Mutating a minibinder against a Polaribacter GxxExxY protein

The target was a GxxExxY protein from Polaribacter, possibly just one domain of it: MEKNSESNYQFGEITNKIIQAFYQVYNEIGFGFEKEVYINSLDLAFKNLNLNSEKNREIEILFNNEKVGVYNANLIVEEKILVQVFCVENFFENLEQKVYNELKLSKYNIALILNFGIKPEFKRKQI

The starting design was a 64-residue helical minibinder: MTYAEKFKKLEEQGVDDEEIAKLFERLLKEGKISEDEAKEVFASIKNFKLFSKLLKVMEEFEAQ

Predicted starting complex, target first:
């Protein structure tokens, strides 16, 4: 997949900072806490990296223009990147598909999936 | 000494980032560093430019 050089440079730097923050939080706190702990820790780490983020934005799921449910965007970074946090022991492919579906139902084109399990695992998803 | 400790020491000693990246790439290609060990290296690196360089090496390795 070839990247747009202007878009990829900016998103690449932002996504690398998010991933660095992920490893910093995991190294400091480890796994085993509730998801909210990691969302709040990431938000603080983003401030130290000069990234703006919004926590827990509710996004409506529509079918035929009717609300059928909601999902939470755990963090939106720089109004551009969807960040979804998991706390599962083993990272599975179906979580990637879940986040991909969430991304398709949003205005965002890129997501980072961060798993605070027994190992620190991340994935990038892009439309 | 773990790879994480070795790379942290190289960073602390101010070894050139490009030389650190070449070493990391060689360890990956030769199968001497596991995926789990590489994640520990990422957790040990504080400098953003070095972190980004190592991450790029890992991603390019995984794409092949």

The site on the target combined a helical face (Asn16, Lys17, Ile19, Gln20, Tyr23, Gln24, Asn27) with loop residue Lys119 and strand residues Pro120, Phe122 and Arg124. All structures and binding changes here were computed, not observed. Each round mutated the template, meaning the best design so far, and only improvements were carried forward.

Round 1. A43D replaced Ala43 in the binder's third helix, which rested against target Asn27. Swapped into the template, it severely impaired predicted binding. The model found no reliable pose, perhaps because a larger, charged side chain had been forced into a tight spot with little access to water.

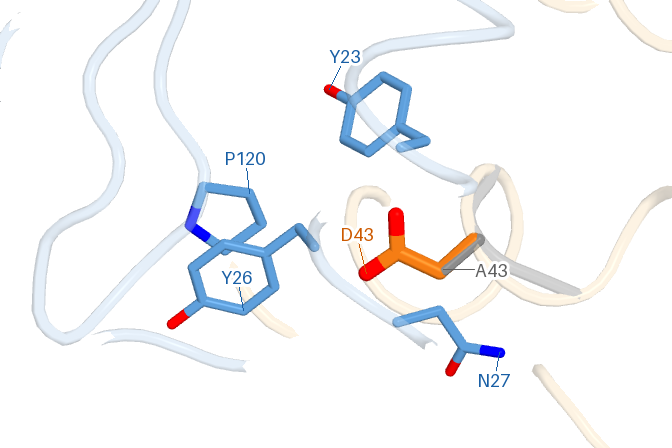
A43D laid onto the earlier pose, with the old side chain gray, the new one orange, and target Tyr23, Tyr26, Asn27 and Pro120 blue. Throughout, dashed lines are the polar contacts of just the one model drawn; the discussion ignores those that don't recur across predictions.

Round 2. F48Y added a hydroxyl to Phe48 in the binder's fourth helix, which lay across target Glu13, Asn16 and Lys17. By the model's estimate, it probably impaired binding. Tyrosine touched the same residues, so the contacts did not explain the loss.

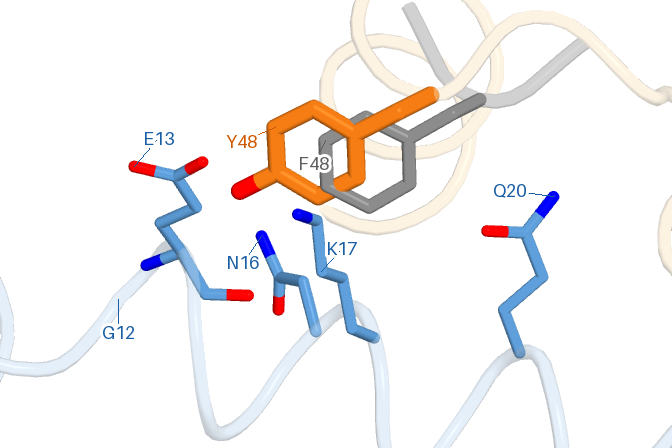
F48Y beside target Glu13, Asn16 and Lys17.

Round 3. F51A removed the ring of Phe51, which reached from the binder's fourth helix to target Ile19, Gln20 and Tyr23. Predicted affinity fell far below the template's. No dependable pose remained, suggesting that a methyl group could not replace the broad nonpolar surface the ring had buried.

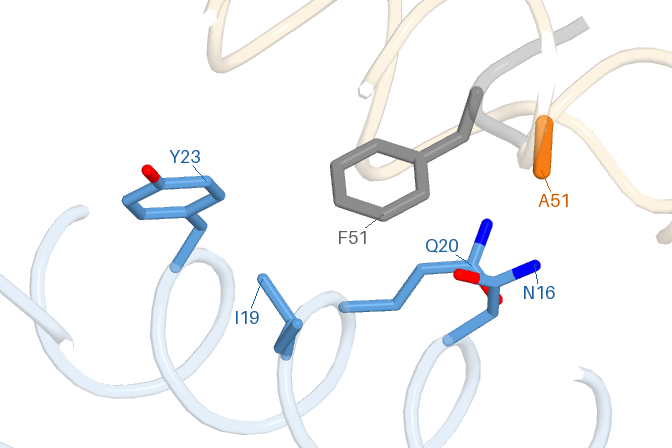
F51A with target Ile19, Gln20 and Tyr23.

Round 4. A43L put a branched hydrophobe in place of binder Ala43, next to target Asn27. In the template, this change weakened modelled binding. Leucine kept that contact and reached target Tyr23, while binder Leu55 picked up target Asn16. The extra contacts did not pay off, possibly because bulk here kept the helices from seating comfortably.

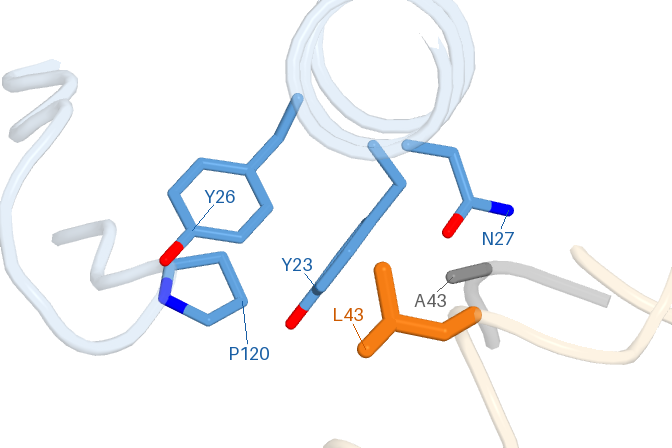
A43L near target Tyr23, Tyr26 and Asn27.

Round 5. K39H changed Lys39 in the binder's third helix, which leaned on target Tyr23 and Pro120. It probably improved binding, according to the prediction, and joined the template. Histidine kept both partners. The gain may have come from removing a long, flexible, positive side chain from a largely nonpolar patch near target Lys119.

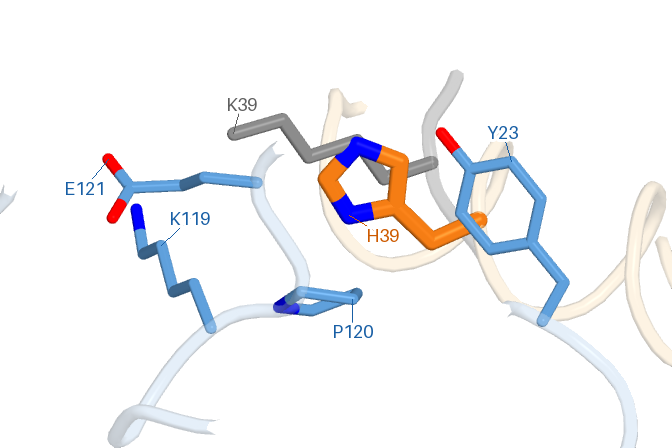
K39H with target Tyr23, Lys119 and Pro120.

Round 6. L55K altered Leu55 in the binder's fourth helix, which nestled against target Ile19 and Phe122. Computed affinity was greatly diminished versus the template. The binder could no longer be placed with confidence. Neither hydrophobic partner could solvate an ammonium group, which likely made lysine costly to bury.

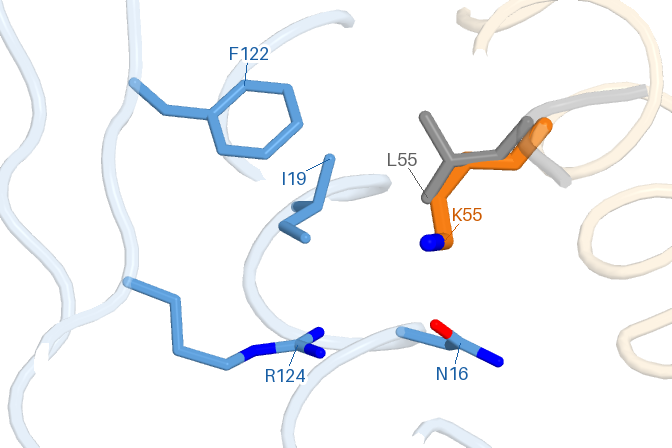
L55K facing target Ile19 and Phe122.

Round 7. E59W replaced Glu59 in the binder's fourth helix, the salt-bridge partner of target Arg124. Introduced into the template, it impaired predicted binding. Tryptophan lay against target Ile19 and Arg124, and the pose moved. Binder His39 traded its packing against target Tyr23 and Pro120 for a hydrogen bond to that tyrosine, and binder Ala43 left target Asn27. New contacts from binder Glu35 and Asp36 to target Lys123 and Lys119, respectively, apparently did not repay the lost packing and original salt bridge.

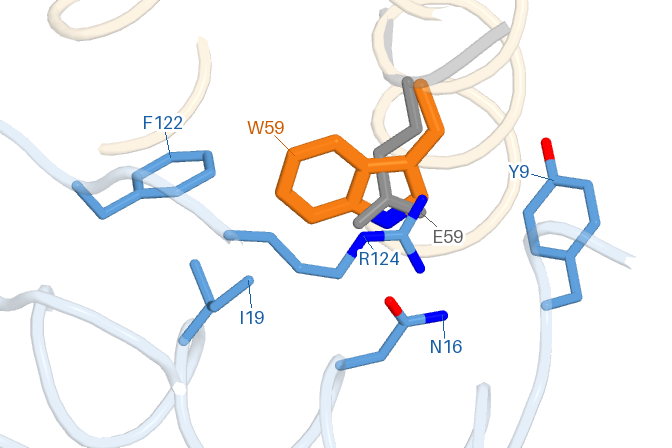
E59W with target Ile19, Phe122 and Arg124, the old binder laid onto the new pose.

Round 8. A43G removed the methyl group with which binder Ala43 met target Asn27. The model indicated that it probably improved binding, and it was kept alongside K39H. Glycine only grazed target Tyr23, Gln24 and Asn27, but binder Glu40 gained a backbone hydrogen bond to that asparagine. Together with the aspartate and leucine results, this suggested that the site favored a close backbone approach over side-chain contact.

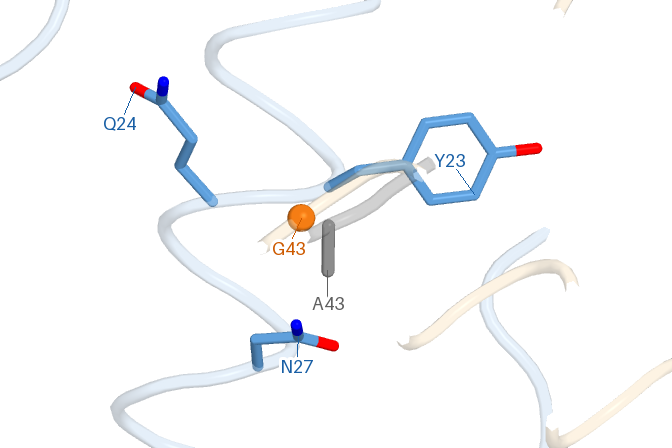
A43G opposite target Tyr23, Gln24 and Asn27.

Round 9. F51M substituted a flexible thioether for the binder ring that covered target Ile19, Gln20 and Tyr23. Expected affinity dropped sharply from the template's. Methionine touched only target Asn16 and Ile19. Backbone hydrogen bonds from binder Glu40 and Lys46 gave way to others, from binder His39 to target Asn27 and binder Gly43 to target Gln24, and binder Phe48 lost target Lys17. Hydrophobicity alone seemed insufficient to hold the interface in register.

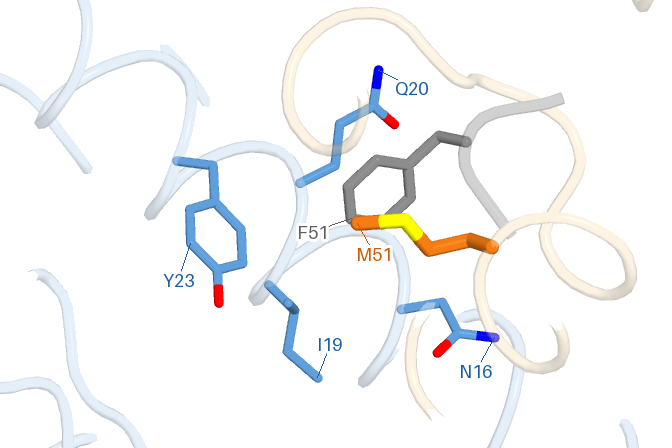
F51M among target Asn16, Ile19, Gln20 and Tyr23.

Round 10. E40D+I45F+F48Q+L55M involved binder Glu40 and loop residue Ile45, which made backbone hydrogen bonds to target Asn27 and Gln20, respectively. It also changed binder Phe48, on target Glu13, Asn16 and Lys17, and binder Leu55, on target Ile19 and Phe122. Swapped in together, these badly impaired modelled binding. No trustworthy pose emerged. A polar glutamine at 48 was one plausible cost, but no single mutation could be blamed.

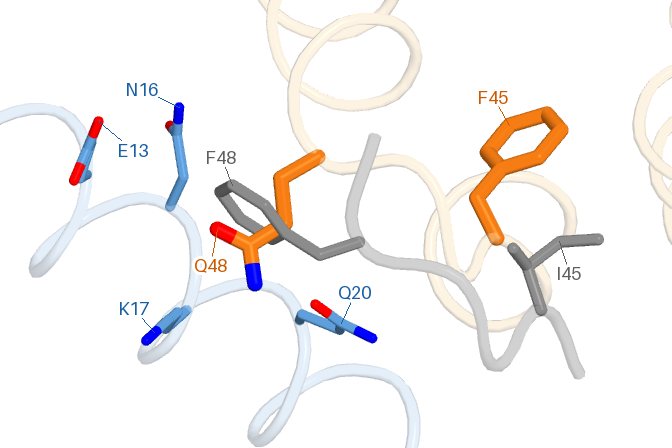
F48Q and I45F with target Glu13, Asn16, Lys17 and Gln20.

Round 11. E40L+I45V+K46Y+E59G changed binder residues with backbone hydrogen bonds to target Asn27 (from Glu40) and Gln20 (from loop residues Ile45 and Lys46), plus the glutamate paired with target Arg124. The set probably impaired binding, going by the calculation. Binder Leu40 and Tyr46 kept their backbone bonds, Val45 merely brushed the target, and Gly59 had no stable contact. Losing the salt bridge fit round 7, although the missing loop bond or a helix-loosening glycine could also have contributed.

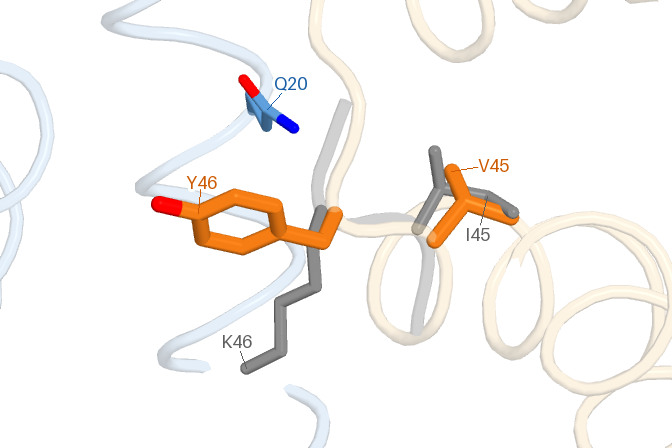
I45V and K46Y near target Gln20.

Round 12. M58F changed Met58 in the binder's fourth helix, which had no lasting contact with the target. Predicted affinity stayed at about the template's level, and the mutation was not kept. Phenylalanine did not engage the target either, so its ring presumably had nothing to add.

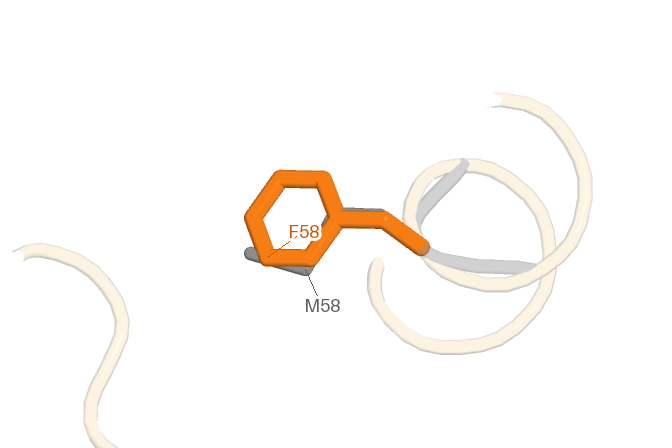
M58F, with no target residue close enough to draw.

Round 13. E40H+I45M+F48Y+F51L altered binder Glu40 and Ile45, backbone-bonded to target Asn27 and Gln20, and both phenylalanines lining the target helix from Glu13 to Tyr23. Placed in the template, the combination strongly impaired computed binding. The pose shifted, binder Leu51 touched only target Asn16, and binder Tyr48 lost target Lys17. On the binder, Met45 kept its backbone bond and His39 and Gly43 gained their own, but those at 40 and 46 vanished along with the Glu59 salt bridge. Earlier single mutations made positions 48 and 51 the likeliest causes.

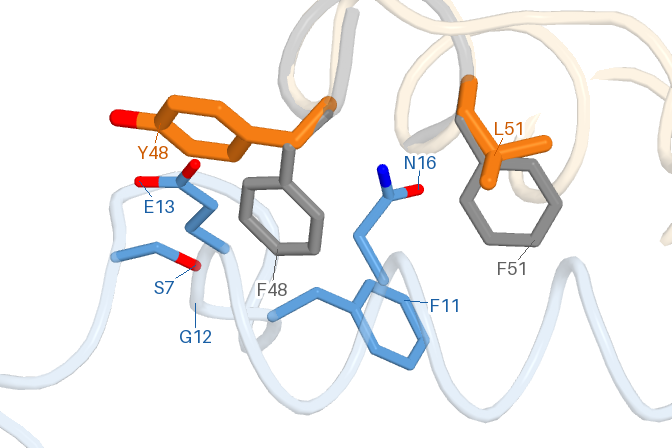
F48Y and F51L with target Gly12, Glu13 and Asn16, the old binder laid onto the new pose.

Round 14. H39A trimmed binder His39, which sat against target Tyr23 and Pro120. It probably made little difference to modelled binding, and histidine stayed. Alanine reached both partners, suggesting that round 5 had owed more to removing lysine than to anything special about the imidazole.

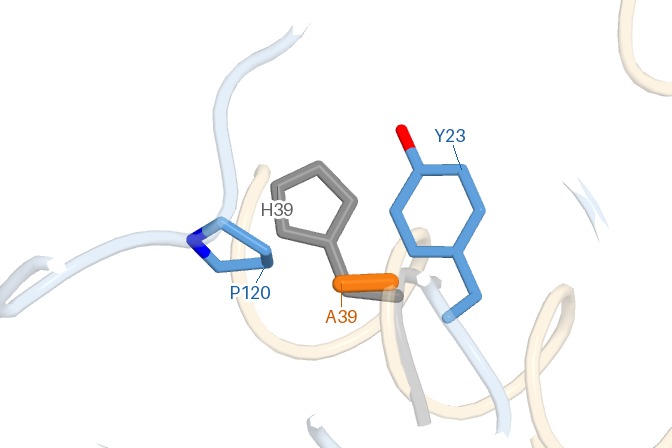
H39A beside target Tyr23 and Pro120.

Round 15. F51S put a small polar residue where binder Phe51 met target Ile19, Gln20 and Tyr23. Predicted affinity ended up far lower than the template's. The model could not settle on a pose. As with alanine, the likely problem was a large nonpolar patch left uncovered.

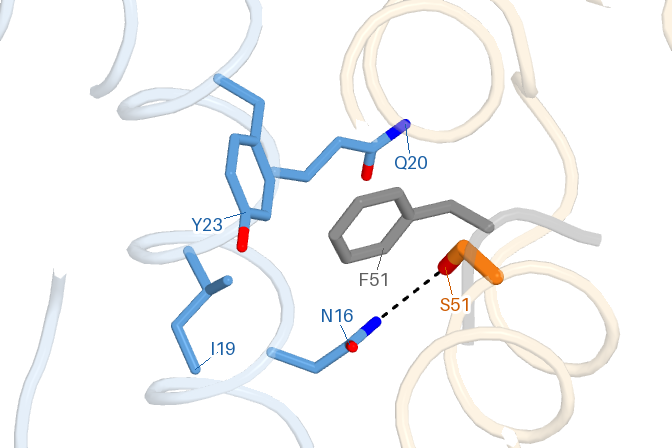
F51S facing target Ile19, Gln20 and Tyr23.

Round 16. S44K+K46Y+N47K+F51L changed binder Ser44 (third helix) and Asn47 (loop), which skimmed target Asn27 and Gln20, respectively. It also replaced binder Lys46, backbone-bonded to target Gln20, and the ring on target Ile19, Gln20 and Tyr23. Added to the template, these mutations greatly weakened expected binding. There was no convincing pose. Losing the aromatic ring was again the leading suspect, though leucine was never tested there alone.

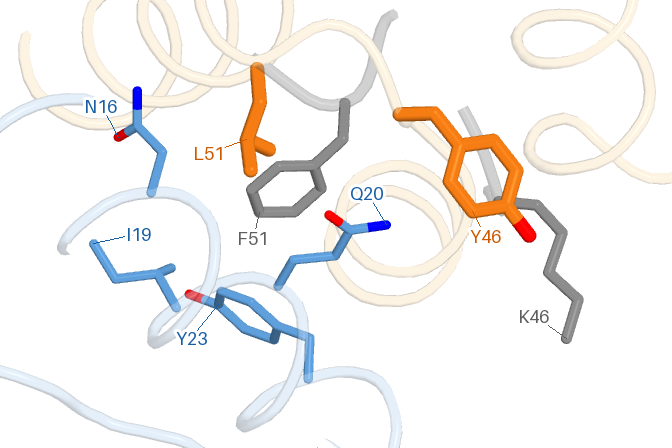
F51L and K46Y with target Ile19, Gln20 and Tyr23.

Round 17. D36E+F42L+F48L+F51W changed Asp36 and Phe42 in the binder's third helix, the former by now just grazing target Lys119 and the latter resting on target Tyr23. It also replaced binder Phe48 and Phe51 along the target helix. Modelled affinity was roughly retained, and the template stood. Binder Glu36 made no persistent contact, both leucines kept their predecessors' partners, and binder Trp51 covered target Ile19, Gln20 and Tyr23 while adding Asn16. Another large aromatic therefore seemed acceptable at 51, at least in this company.

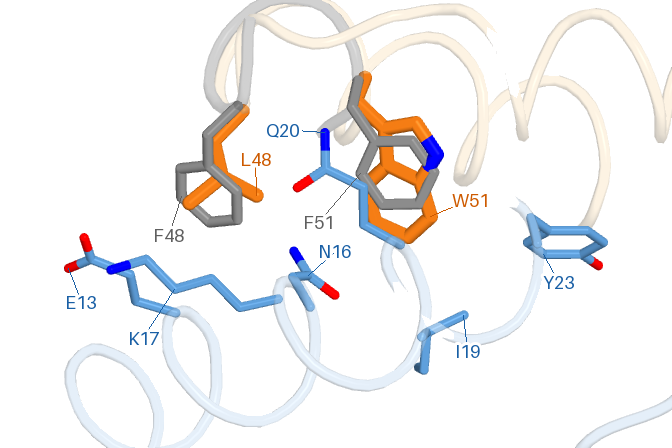
F51W and F48L along target Asn16, Lys17, Ile19, Gln20 and Tyr23.

Round 18. Y3P+F42L+F48V+E62R changed binder Tyr3 (first helix) and Glu62 (fourth helix), neither in regular contact with the target. It also replaced binder Phe42, on target Tyr23, and binder Phe48, on target Glu13, Asn16 and Lys17. The set probably improved binding, as modelled, and became the template. Binder Pro3 stayed clear of the target, Leu42 kept target Tyr23, and Val48 retained only target Lys17. Binder Arg62 brought a like charge near target Lys119, which lost a salt bridge with binder Glu35. These contacts did not explain the gain, and no mutation could be credited alone.

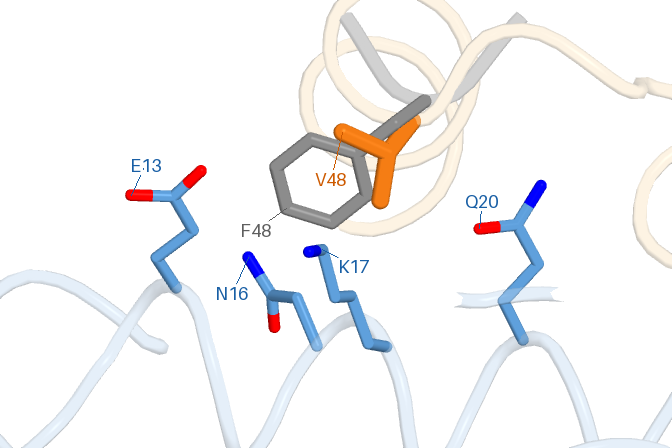
F48V near target Glu13, Asn16 and Lys17.

The best design overall carried Y3P+K39H+F42L+A43G+F48V+E62R and was predicted, with a confident interface, to bind far better than the start: MTPAEKFKKLEEQGVDDEEIAKLFERLLKEGKISEDEAHEVLGSIKNVKLFSKLLKVMEEFRAQ

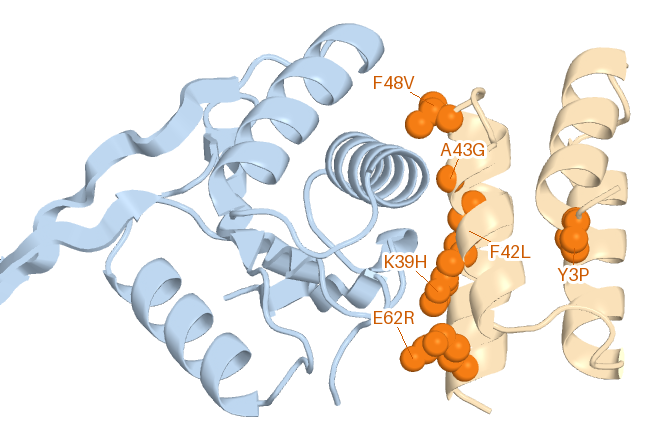
The whole final complex, with the target pale blue, the binder pale orange, and side chains that differ from the start as orange spheres.

Above all, the predictions favored a large aromatic at binder position 51, covering target Ile19, Gln20 and Tyr23. They also favored hydrophobic leucine at 55 against target Ile19 and Phe122, and glutamate at 59 opposite target Arg124. Glycine did best at 43, apparently leaving room for a backbone bond to target Asn27, while histidine or alanine suited position 39 beside target Tyr23 and Pro120. Binder positions 42 and 48 accepted smaller aliphatic residues in combination with other mutations. The best design also preserved its loop's backbone bonds to target Gln20 and a hydrogen bond from binder Ser52, never mutated, to target Asn16. The binder choices that the predictions disfavored were a nonaromatic residue at 51, lysine at 39 or 55, bulk or charge at 43, tyrosine at 48, and giving up the salt bridge at 59.